Designing an antibody Fv against a Prymnesiovirus tektin

The target is tektin from an unclassified Prymnesiovirus, possibly just one domain of it: MPMMISQYNRYTTDAPTDIQKARWAYDVAAKNYADANKAISVRQNWVKVSNERGVSVALDLTAYIRARVEKEKLLDETKAIVAKENAGQTKSRIGSYISNYKLGKATKKVCDLEKTLRETIDVIEVTEMVLQRCNDRIEGNKNDLEEAIRDKERKNTTMIHAQDNLAEAKMDECQSRRWI

The starting Fv, with VH and VL each numbered sequentially: VH: QVQLQQSDAELVKPGASVKISCKASGYTFTDYDMHWAKQKPEQGLEWIGYIYPKRDMIKYNEKFKGKATLTADKSSSTAYMQLNSLTSEDSAVYFCKRSPGNHWGQGTTLTVSS VL: DIQMTQSPASLSVSVGETVTITCRASENADLILAWYQQKQGKSPQLLVYATSNLADGVPSRFSGSGSGTQYSLKINSLQSEDFGSYYCQHKKEGAITFGGGTRLEIK

Backbone model:
Amino acid sequence: MPMMISQYNRYTTDAPTDIQKARWAYDVAAKNYADANKAISVRQNWVKVSNERGVSVALDLTAYIRARVEKEKLLDETKAIVAKENAGQTKSRIGSYISNYKLGKATKKVCDLEKTLRETIDVIEVTEMVLQRCNDRIEGNKNDLEEAIRDKERKNTTMIHAQDNLAEAKMDECQSRRWI
Amino acid sequence: QVQLQQSDAELVKPGASVKISCKASGYTFTDYDMHWAKQKPEQGLEWIGYIYPKRDMIKYNEKFKGKATLTADKSSSTAYMQLNSLTSEDSAVYFCKRSPGNHWGQGTTLTVSS
Amino acid sequence: DIQMTQSPASLSVSVGETVTITCRASENADLILAWYQQKQGKSPQLLVYATSNLADGVPSRFSGSGSGTQYSLKINSLQSEDFGSYYCQHKKEGAITFGGGTRLEIK
């Protein structure tokens, strides 16, 4: 906690000089400015880390959507094979055996594809929710960074004012000594 | 804003059938699963099944095969659950739920009594 | 089908206490585990999705964690509005499985 000028006891015979008061105010302002710079560095890292996670999740989502499209295409093609073999296009014993074998393989493939498509859809749904939260966190971190930058600007102004006051106090003392 | 509006409470006799509706608004109905769940008084939630209208994919909890039939009307954005051969064990509140997220219907109370 | 064993079945606790509810899955439930809160006479409301992500509007005193077959919901500094029933939920190949529930009562 910075030392406040209000803690100074005005009844003491060792009252701080104008230079001591100005120095103390400058030291407090300089520390507050340094702390504001550290806060900016922290928030820059939050933006960076949150953005990296958002990009990673977005890349995952893109890959899952591509896999969904590919599985949907293959599912439609395999269902067309099932429909063809169900039409019963051959009457020979060997042809009937081959058609039943193809139908059995295609039917199992449809079942397997529906299962993996379902799994992909479930993962896409969750990944979309996670991505939305990532995007919200990035925006919040960017807003926090903007506020930290504004806070630094305010503290810089206070520090410059305190520096000017210290320089003025030194000039007043120098002029006072010239008279002696 | 996503909304799911279920049909009113039903009082029916044993052996009858009932069809509960869930009207969806505020999103593209065919892009998302519609799930159904059962909850008896002061008991837990029990999943019945889903329908995915875009590809007509339907799955039932094995316990509810033959009891429940899930359908969807894409033109009215409405999902339906029909319950057959009702007994007192079917008395419950039934919920529809869109997946993913926090989108539930208000529940439909079904009472089966003679 | 995956089974979800939720414990405890009920709790009676005071405002300000910390509560932990657990779910054990019969197989790996990776990343697709959610938690719901249900008030009497109301629809369930989502609290946590994907194991650890808070749903919109859920207070930060709630947190979810876990991996593999073990998952937990933690409520820090319990408030009077937190009473009700809690359910874990897993989803696999479109199928949903709910835990048996935990009834949380405020002393």
């Amino acid at each position: 906690m910075p030392m406040m000028i209000s803690q100074y006891n005005r009844y003491t015979t060792d009252a701080p000089t104008d230079i001591q008061k100005a120095r103390w105010a400058y030291d407090v302002a300089a520390k507050n400015y340094a702390d504001a710079n550290k806060a900016i560095s922290v928030r820059q890292n939050w933006v960076k880390v949150s953005n990296e996670r958002g990009v990673s999740v977005a890349l995952d989502l893109t890959a899952y959507i591509r896999a969904r499209v590919e599985k949907e295409k293959l599912l439609d093609e395999t269902k067309a094979i099932v429909a063809k073999e169900n039409a019963g296009q051959t009457k020979s014993r060997i042809g009937s055996y081959i058609s039943n074998y193809k139908l059995g393989k295609a039917t199992k493939k449809v079942c397997d594809l529906e299962k993996t498509l379902r799994e992909t859809i479930d993962v896409i749904e969750v990944t979309e929710m996670v991505l939305q939260r990532c995007n919200d966190r990035i925006e919040g971190n960017k807003n926090d960074l903007e506020e930290a930058i504004r806070d630094k600007e305010r503290k810089n102004t206070t520090m410059i004012h305190a520096q000017d006051n210290l320089a003025e106090a030194k000039m007043d003392e120098c002029q006072s000594r010239r008279w002696i | 804003q996503v909304q799911l509006q279920q049909s009113d409470a039903e009082l029916v006799k044993p052996g009858a059938s009932v069809k509960i509706s869930c009207k969806a608004s505020g999103y593209t109905f065919t892009d998302y699963d519609m799930h159904w769940a059962k909850q008896k008084p002061e008991q837990g939630l029990e999943w019945i099944g889903y329908i995915y209208p875009k590809r007509d994919m339907i799955k039932y909890n094995e316990k509810f095969k033959g009891k429940a039939t899930l359908t969807a009307d894409k033109s009215s954005s409405t999902a339906y659950m029909q319950l057959n051969s009702l007994t007192s064990e079917d008395s419950a509140v039934y919920f529809c739920k869109r997946s993913p997220g926090n989108h539930w219907g208000q529940g439909t109370t079904l009472t089966v009594s003679s | 089908d995956i089974q979800m064993t939720q414990s405890p079945a009920s709790l009676s606790v005071s405002v300000g206490e910390t509560v932990t509810i657990t779910c054990r899955a019969s197989e790996n439930a990776d990343l697709i585990l959610a938690w719901y809160q249900q008030k009497q006479g109301k629809s369930p409301q989502l609290l946590v999705y994907a194991t650890s992500n808070l749903a919109d509007g859920v207070p930060s005193r709630f947190s979810g964690s876990g991996s593999g077959t073990q998952y937990s919901l933690k409520i820090n500094s319990l408030q009077s509005e937190d009473f009700g029933s809690y359910y874990c939920q897993h989803k696999k190949e479109g199928a949903i499985t709910f835990g048996g529930g935990t009834r949380l009562e405020i002393k």

All structures and effects described here come from computational prediction and evaluation of the binding interface, not from measurement.

The first variant, VH R55I, had far lower predicted affinity than the starting design. The arginine, in CDR-H2, had rested against target E72 and formed a salt bridge with target D76. With isoleucine, the Fv could not be placed reliably. A short hydrocarbon side chain offers nothing to those acidic groups, so the lost charge pairing is a likely cause.

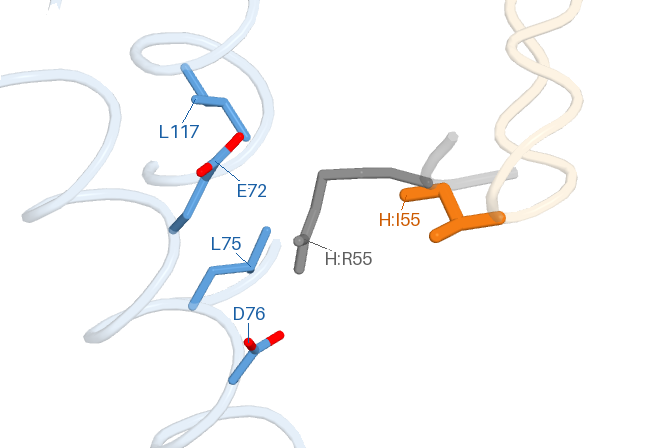
VH R55I overlaid on the earlier pose near target E72, L75, D76 and L117, with the old side chain gray, the new one orange and target residues blue. Dashes in these pictures mark polar contacts in a single prediction; the text follows the consensus of the predictions, so the two can differ.

VL I32V with VL E93R left predicted binding essentially unchanged. VL I32, in CDR-L1, had only grazed target V126, and valine made no consistent contact. VL E93, in CDR-L3, had formed a salt bridge with target K115 and a backbone hydrogen bond to target D122, while lying close to the like-charged target E119. Arginine merely brushed that region. Elsewhere, VH Y52 and K54 gained polar contacts with target E72 and VL K91 lost its salt bridge to target D122, so gains and losses may have cancelled.

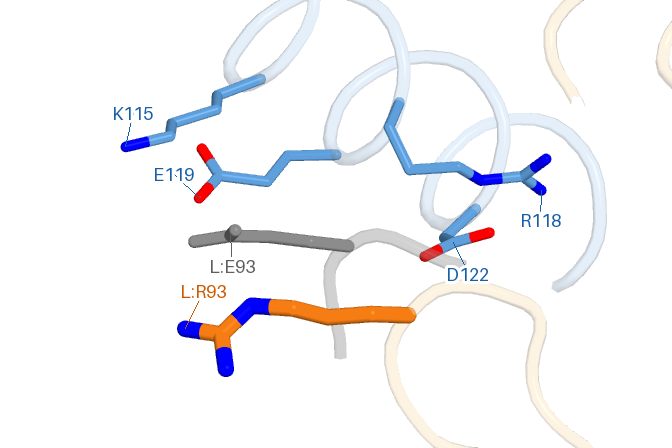
VL E93R beside target K115, R118, E119 and D122.

VL E93S alone also made no real difference to predicted affinity. Serine gave up the salt bridge to target K115, but hydrogen-bonded to target E119 and kept the backbone bond to target D122. Relief from the neighboring negative charge plausibly paid for the lost pairing.

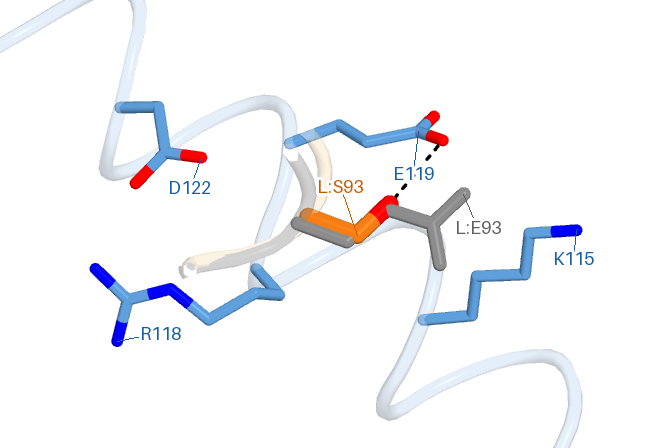
VL E93S with target K115, R118, E119 and D122.

Combining VH D33E and VH Y52W sharply reduced predicted binding. VH D33, in CDR-H1, had paired with target R118 while sitting near the acidic target D122 and E125, and VH Y52, in CDR-H2, had lain against target I121. No dependable binding mode emerged. Both replacements add bulk and could have crowded the interface, but their effects cannot be separated.

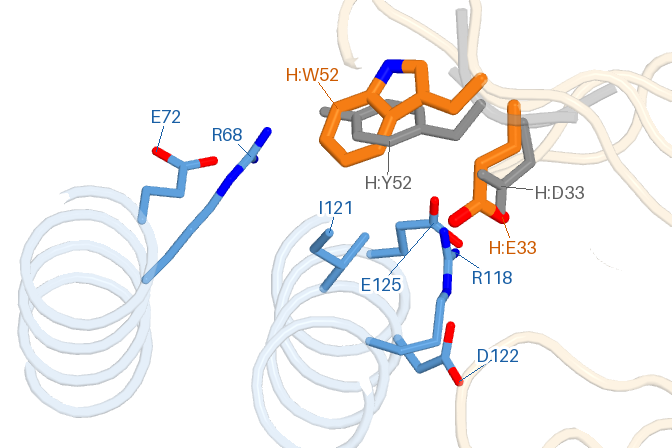
VH D33E and VH Y52W overlaid on the earlier pose, with target R68, E72, R118, I121, D122 and E125.

With VH S99N and VL E93Y, predicted affinity stayed about level. VH S99, in CDR-H3, had hydrogen-bonded to target E125, which asparagine only skimmed. The tyrosine lay along target K115, R118 and E119 and retained the backbone bond to target D122, while VH Y52 gained a hydrogen bond to target E72. VL position 93 appeared to accept very different side chains.

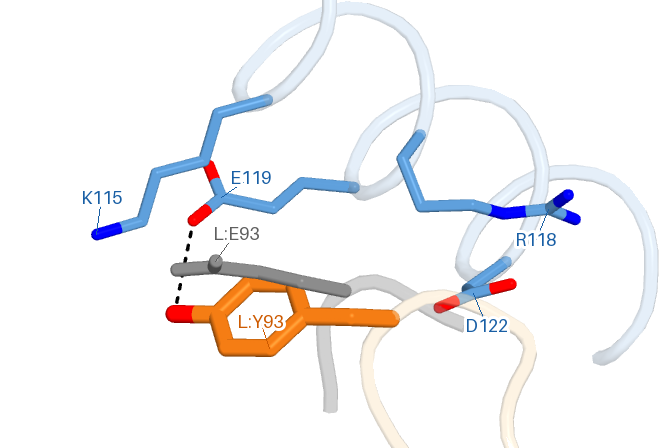
VL E93Y alongside target K115, R118, E119 and D122.

VL Y49L lowered predicted affinity. This framework tyrosine had covered target M129 and V130 and hydrogen-bonded to the backbone of target M129. The leucine variant had no trustworthy pose. Leucine is hydrophobic too, but lacks the ring's reach and the hydroxyl, either of which may have mattered.

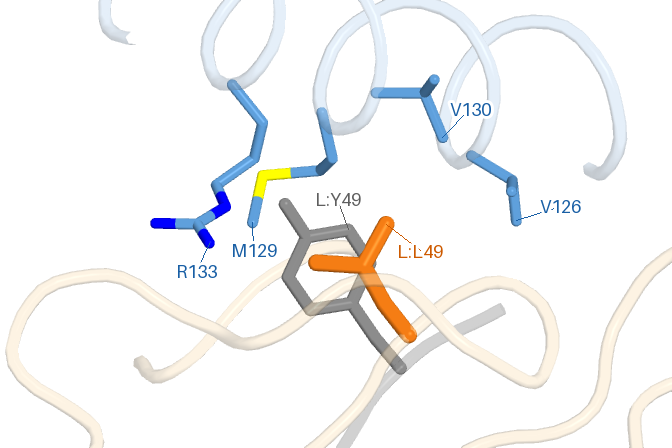
VL Y49L near target V126, M129, V130 and R133.

For VH Y50M plus VL L31K, predicted binding was roughly unchanged. VH Y50, in CDR-H2, had pressed against target R118, which methionine hardly reached. VL L31, in CDR-L1, had lightly touched target V126, and lysine found no lasting partner. New polar contacts from VH D31, Y32 and Y52 to target R68, E128 and E72, respectively, may have offset these and other losses, including the salt bridge from VL K91 to target D122. The starting design remained the current lead.

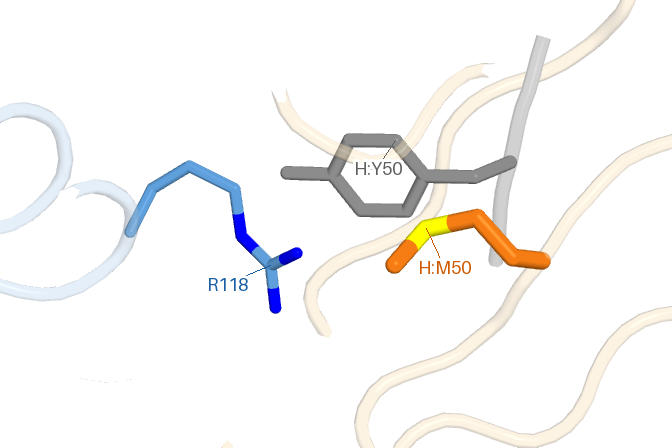
VH Y50M next to target R118.

VL L31F improved predicted binding and became the current lead. Where leucine had made only glancing contact with target V126, phenylalanine settled against it. This is a hydrophobic spot on a heavily charged helical surface, and the larger ring probably bridged a gap that leucine left open. As the only replacement, it can take the credit.

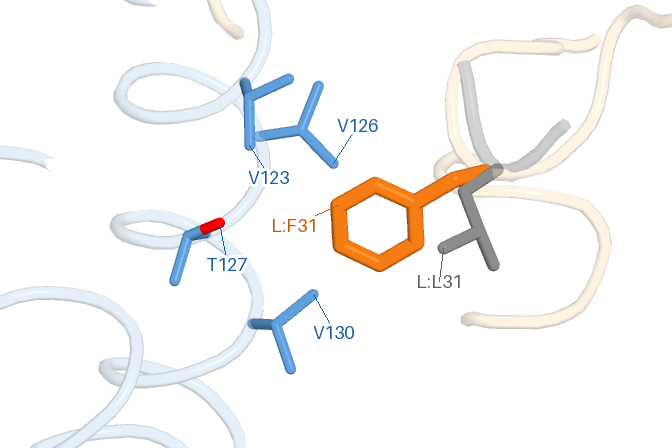
VL L31F with target V123, V126, T127 and V130.

Adding VH D33A and VL D30G raised predicted affinity, and both were carried forward. Alanine gave up the salt bridge to target R118, but also removed a negative charge from beside target D122 and E125. VL position 30, in CDR-L1, had no consistent target contact before or after. VL F31 and I32 now reached target V123 and VL E93 gained a backbone bond to target E119, although the hydrogen bonds from VH Y50 to target R118 and VH S99 to target E125 disappeared. Less repulsion or a more adaptable CDR-L1 could explain the gain, and neither replacement was tested alone.

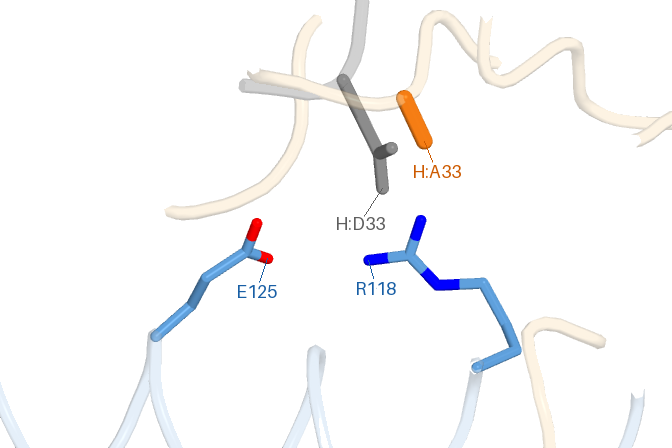
VH D33A near target R118 and E125.

VH P100K together with VL I32L improved predicted binding, making this variant the current lead. The CDR-H3 proline had sat against target E125 and M129. Lysine kept those contacts and added a salt bridge to target E128 and a backbone hydrogen bond to target E125, which fits its positive charge and the backbone NH that proline lacks. Leucine touched only target V126, where isoleucine had also reached target D122 and V123.

Nearby, VH S99 regained its bond to target E125 and VL Y49 met target V126. VL F31 lost contact with target V126, and the bonds from VL Y49 to the target M129 backbone and from the VL G94 backbone to target D122 went too. The lysine is the more obvious explanation, though the pair does not isolate it.

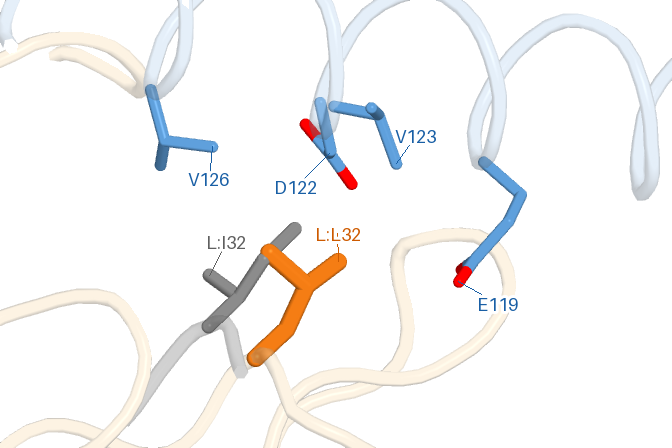
VL I32L beside target E119, D122, V123 and V126.

Predicted affinity fell steeply with VH D31S and VH S99L. VH D31, in CDR-H1, had only grazed target E125, and serine made no regular contact. Leucine leaned on target E125 without replacing the hydrogen bond from VH S99, and VH K100 lost its backbone bond to the same glutamate, although VL Y49 and G94 recovered their earlier bonds. Since asparagine had been tolerated at VH 99 in an earlier pair, the trouble may have been a nonpolar group against the carboxylate, but VH D31S could also have contributed.

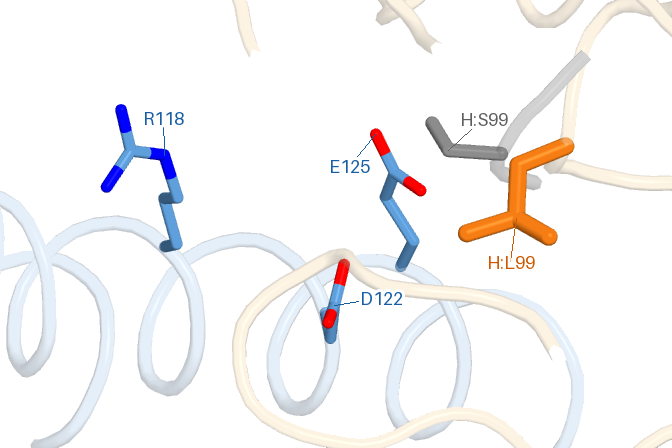
VH S99L with target R118, D122 and E125.

VH R55Q with VL K92Y greatly reduced predicted binding. The arginine had still been contacting target E72 and pairing with target D76, whereas VL K92, in CDR-L3, had scarcely met target E119. The modelled complex was too uncertain to assign new contacts. Glutamine is polar but uncharged, so the result agrees with VH R55I in suggesting a need for positive charge, though the tyrosine may share the blame.

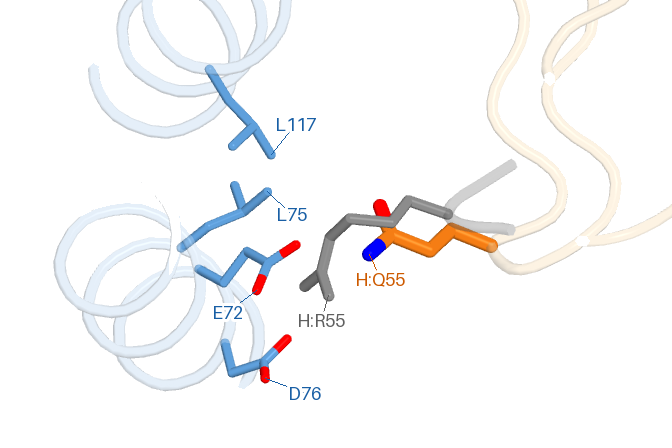
VH R55Q overlaid on the earlier pose near target E72, L75, D76 and L117.

The pair VH Y32L and VL L32N gave much lower predicted affinity. The CDR-H1 tyrosine had lain against target E125 and the CDR-L1 leucine against target V126. No convincing pose remained. Losing the aromatic ring could have hurt, as could presenting a polar amide to a valine.

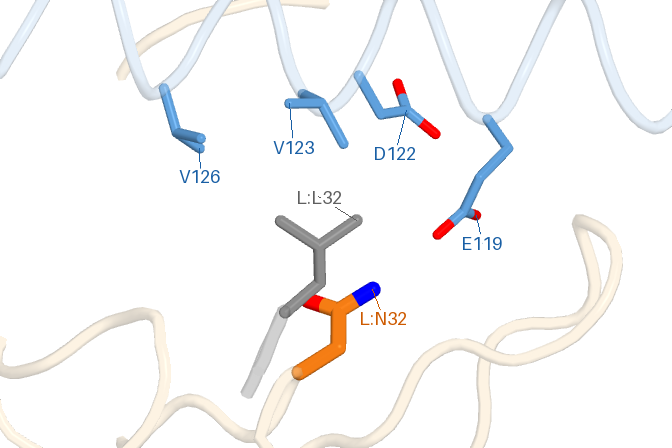
VL L32N overlaid on the earlier pose, with target E119, D122, V123 and V126.

Predicted binding was strongly reduced by VL L54T with VL G94D, and the Fv's placement became uncertain. VL L54, in CDR-L2, had bonded to target R133 through its backbone, which threonine could in principle do as well. VL G94, in CDR-L3, had just brushed target R118 and D122. Aspartate would add both bulk and a negative charge near target D122, making it a plausible but unproven cause.

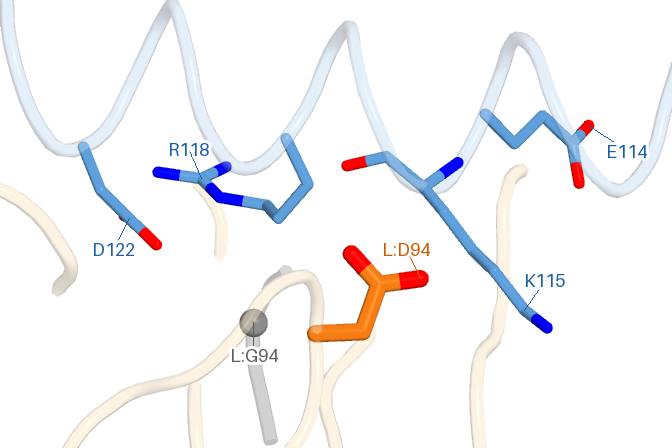
VL G94D overlaid on the earlier pose near target E114, K115, R118 and D122.

VL G94F on its own lowered predicted affinity drastically, again with no reliable pose. The glycine's light contacts with target R118 and D122 do not explain so large a loss. With both an acidic and an aromatic residue faring badly here, the position probably has little room, or the loop needs a backbone shape that favors glycine.

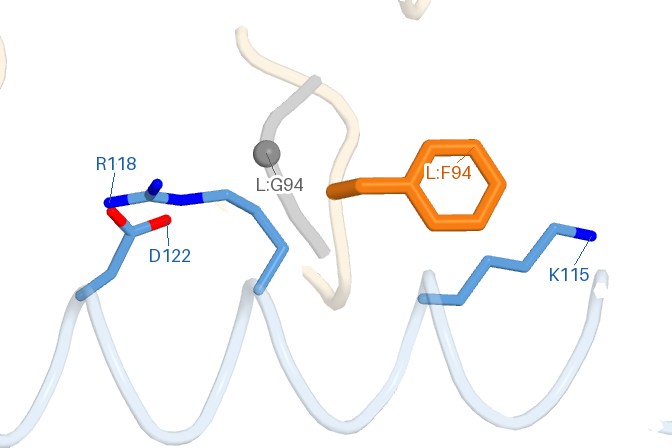
VL G94F overlaid on the earlier pose near target K115, R118 and D122.

VH M57H combined with VL L32Y produced a large drop in predicted affinity. The CDR-H2 methionine had lain along target E114 and R118, and the leucine against target V126. The variant yielded no credible binding mode. Both replacements swap an aliphatic side chain for a rigid ring that may not fit, but neither can be singled out.

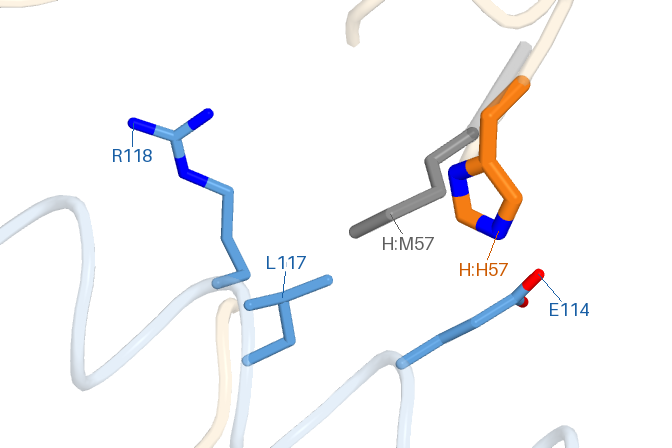
VH M57H overlaid on the earlier pose, with target E114, L117 and R118.

The best design overall carried VH D33A and P100K with VL D30G, L31F and I32L. Its predicted affinity was far higher than that of the starting Fv, and its interface was modelled with confidence.

Its sequence: VH: QVQLQQSDAELVKPGASVKISCKASGYTFTDYAMHWAKQKPEQGLEWIGYIYPKRDMIKYNEKFKGKATLTADKSSSTAYMQLNSLTSEDSAVYFCKRSKGNHWGQGTTLTVSS VL: DIQMTQSPASLSVSVGETVTITCRASENAGFLLAWYQQKQGKSPQLLVYATSNLADGVPSRFSGSGSGTQYSLKINSLQSEDFGSYYCQHKKEGAITFGGGTRLEIK

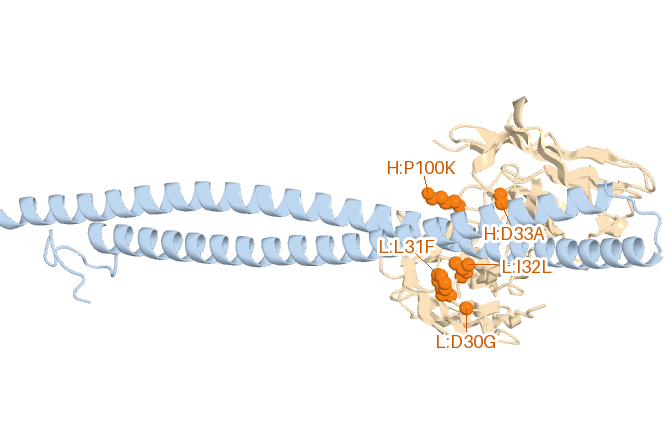
The whole final complex, with the target pale blue, the binder pale orange and side chains that differ from the start as orange spheres.

For this target, the predictions favor positive charges facing the acidic helical surface: VH R55 at target D76, VH K100 at target E128 and VL K91 at target D122, with the strongest evidence for the arginine. They favor hydrophobic cover over target V123, V126 and M129, supplied by VL F31, L32 and Y49. Near target E125 they favor small side chains, a neutral one at VH 33 and a polar one at VH 99, with tyrosine at VH 32. The best design also kept VH Y50, Y52 and M57 against target R118, I121 and E114, respectively, and the VL L54 backbone bond to target R133. VL 93 appeared permissive.

The predictions argue most directly against removing the charge at VH 55, replacing VL Y49 with leucine or adding bulk at VL G94. On evidence from paired replacements only, they also discourage enlarging VH 33 and 52, leucine at VH 99, and a polar or aromatic side chain at VL 32.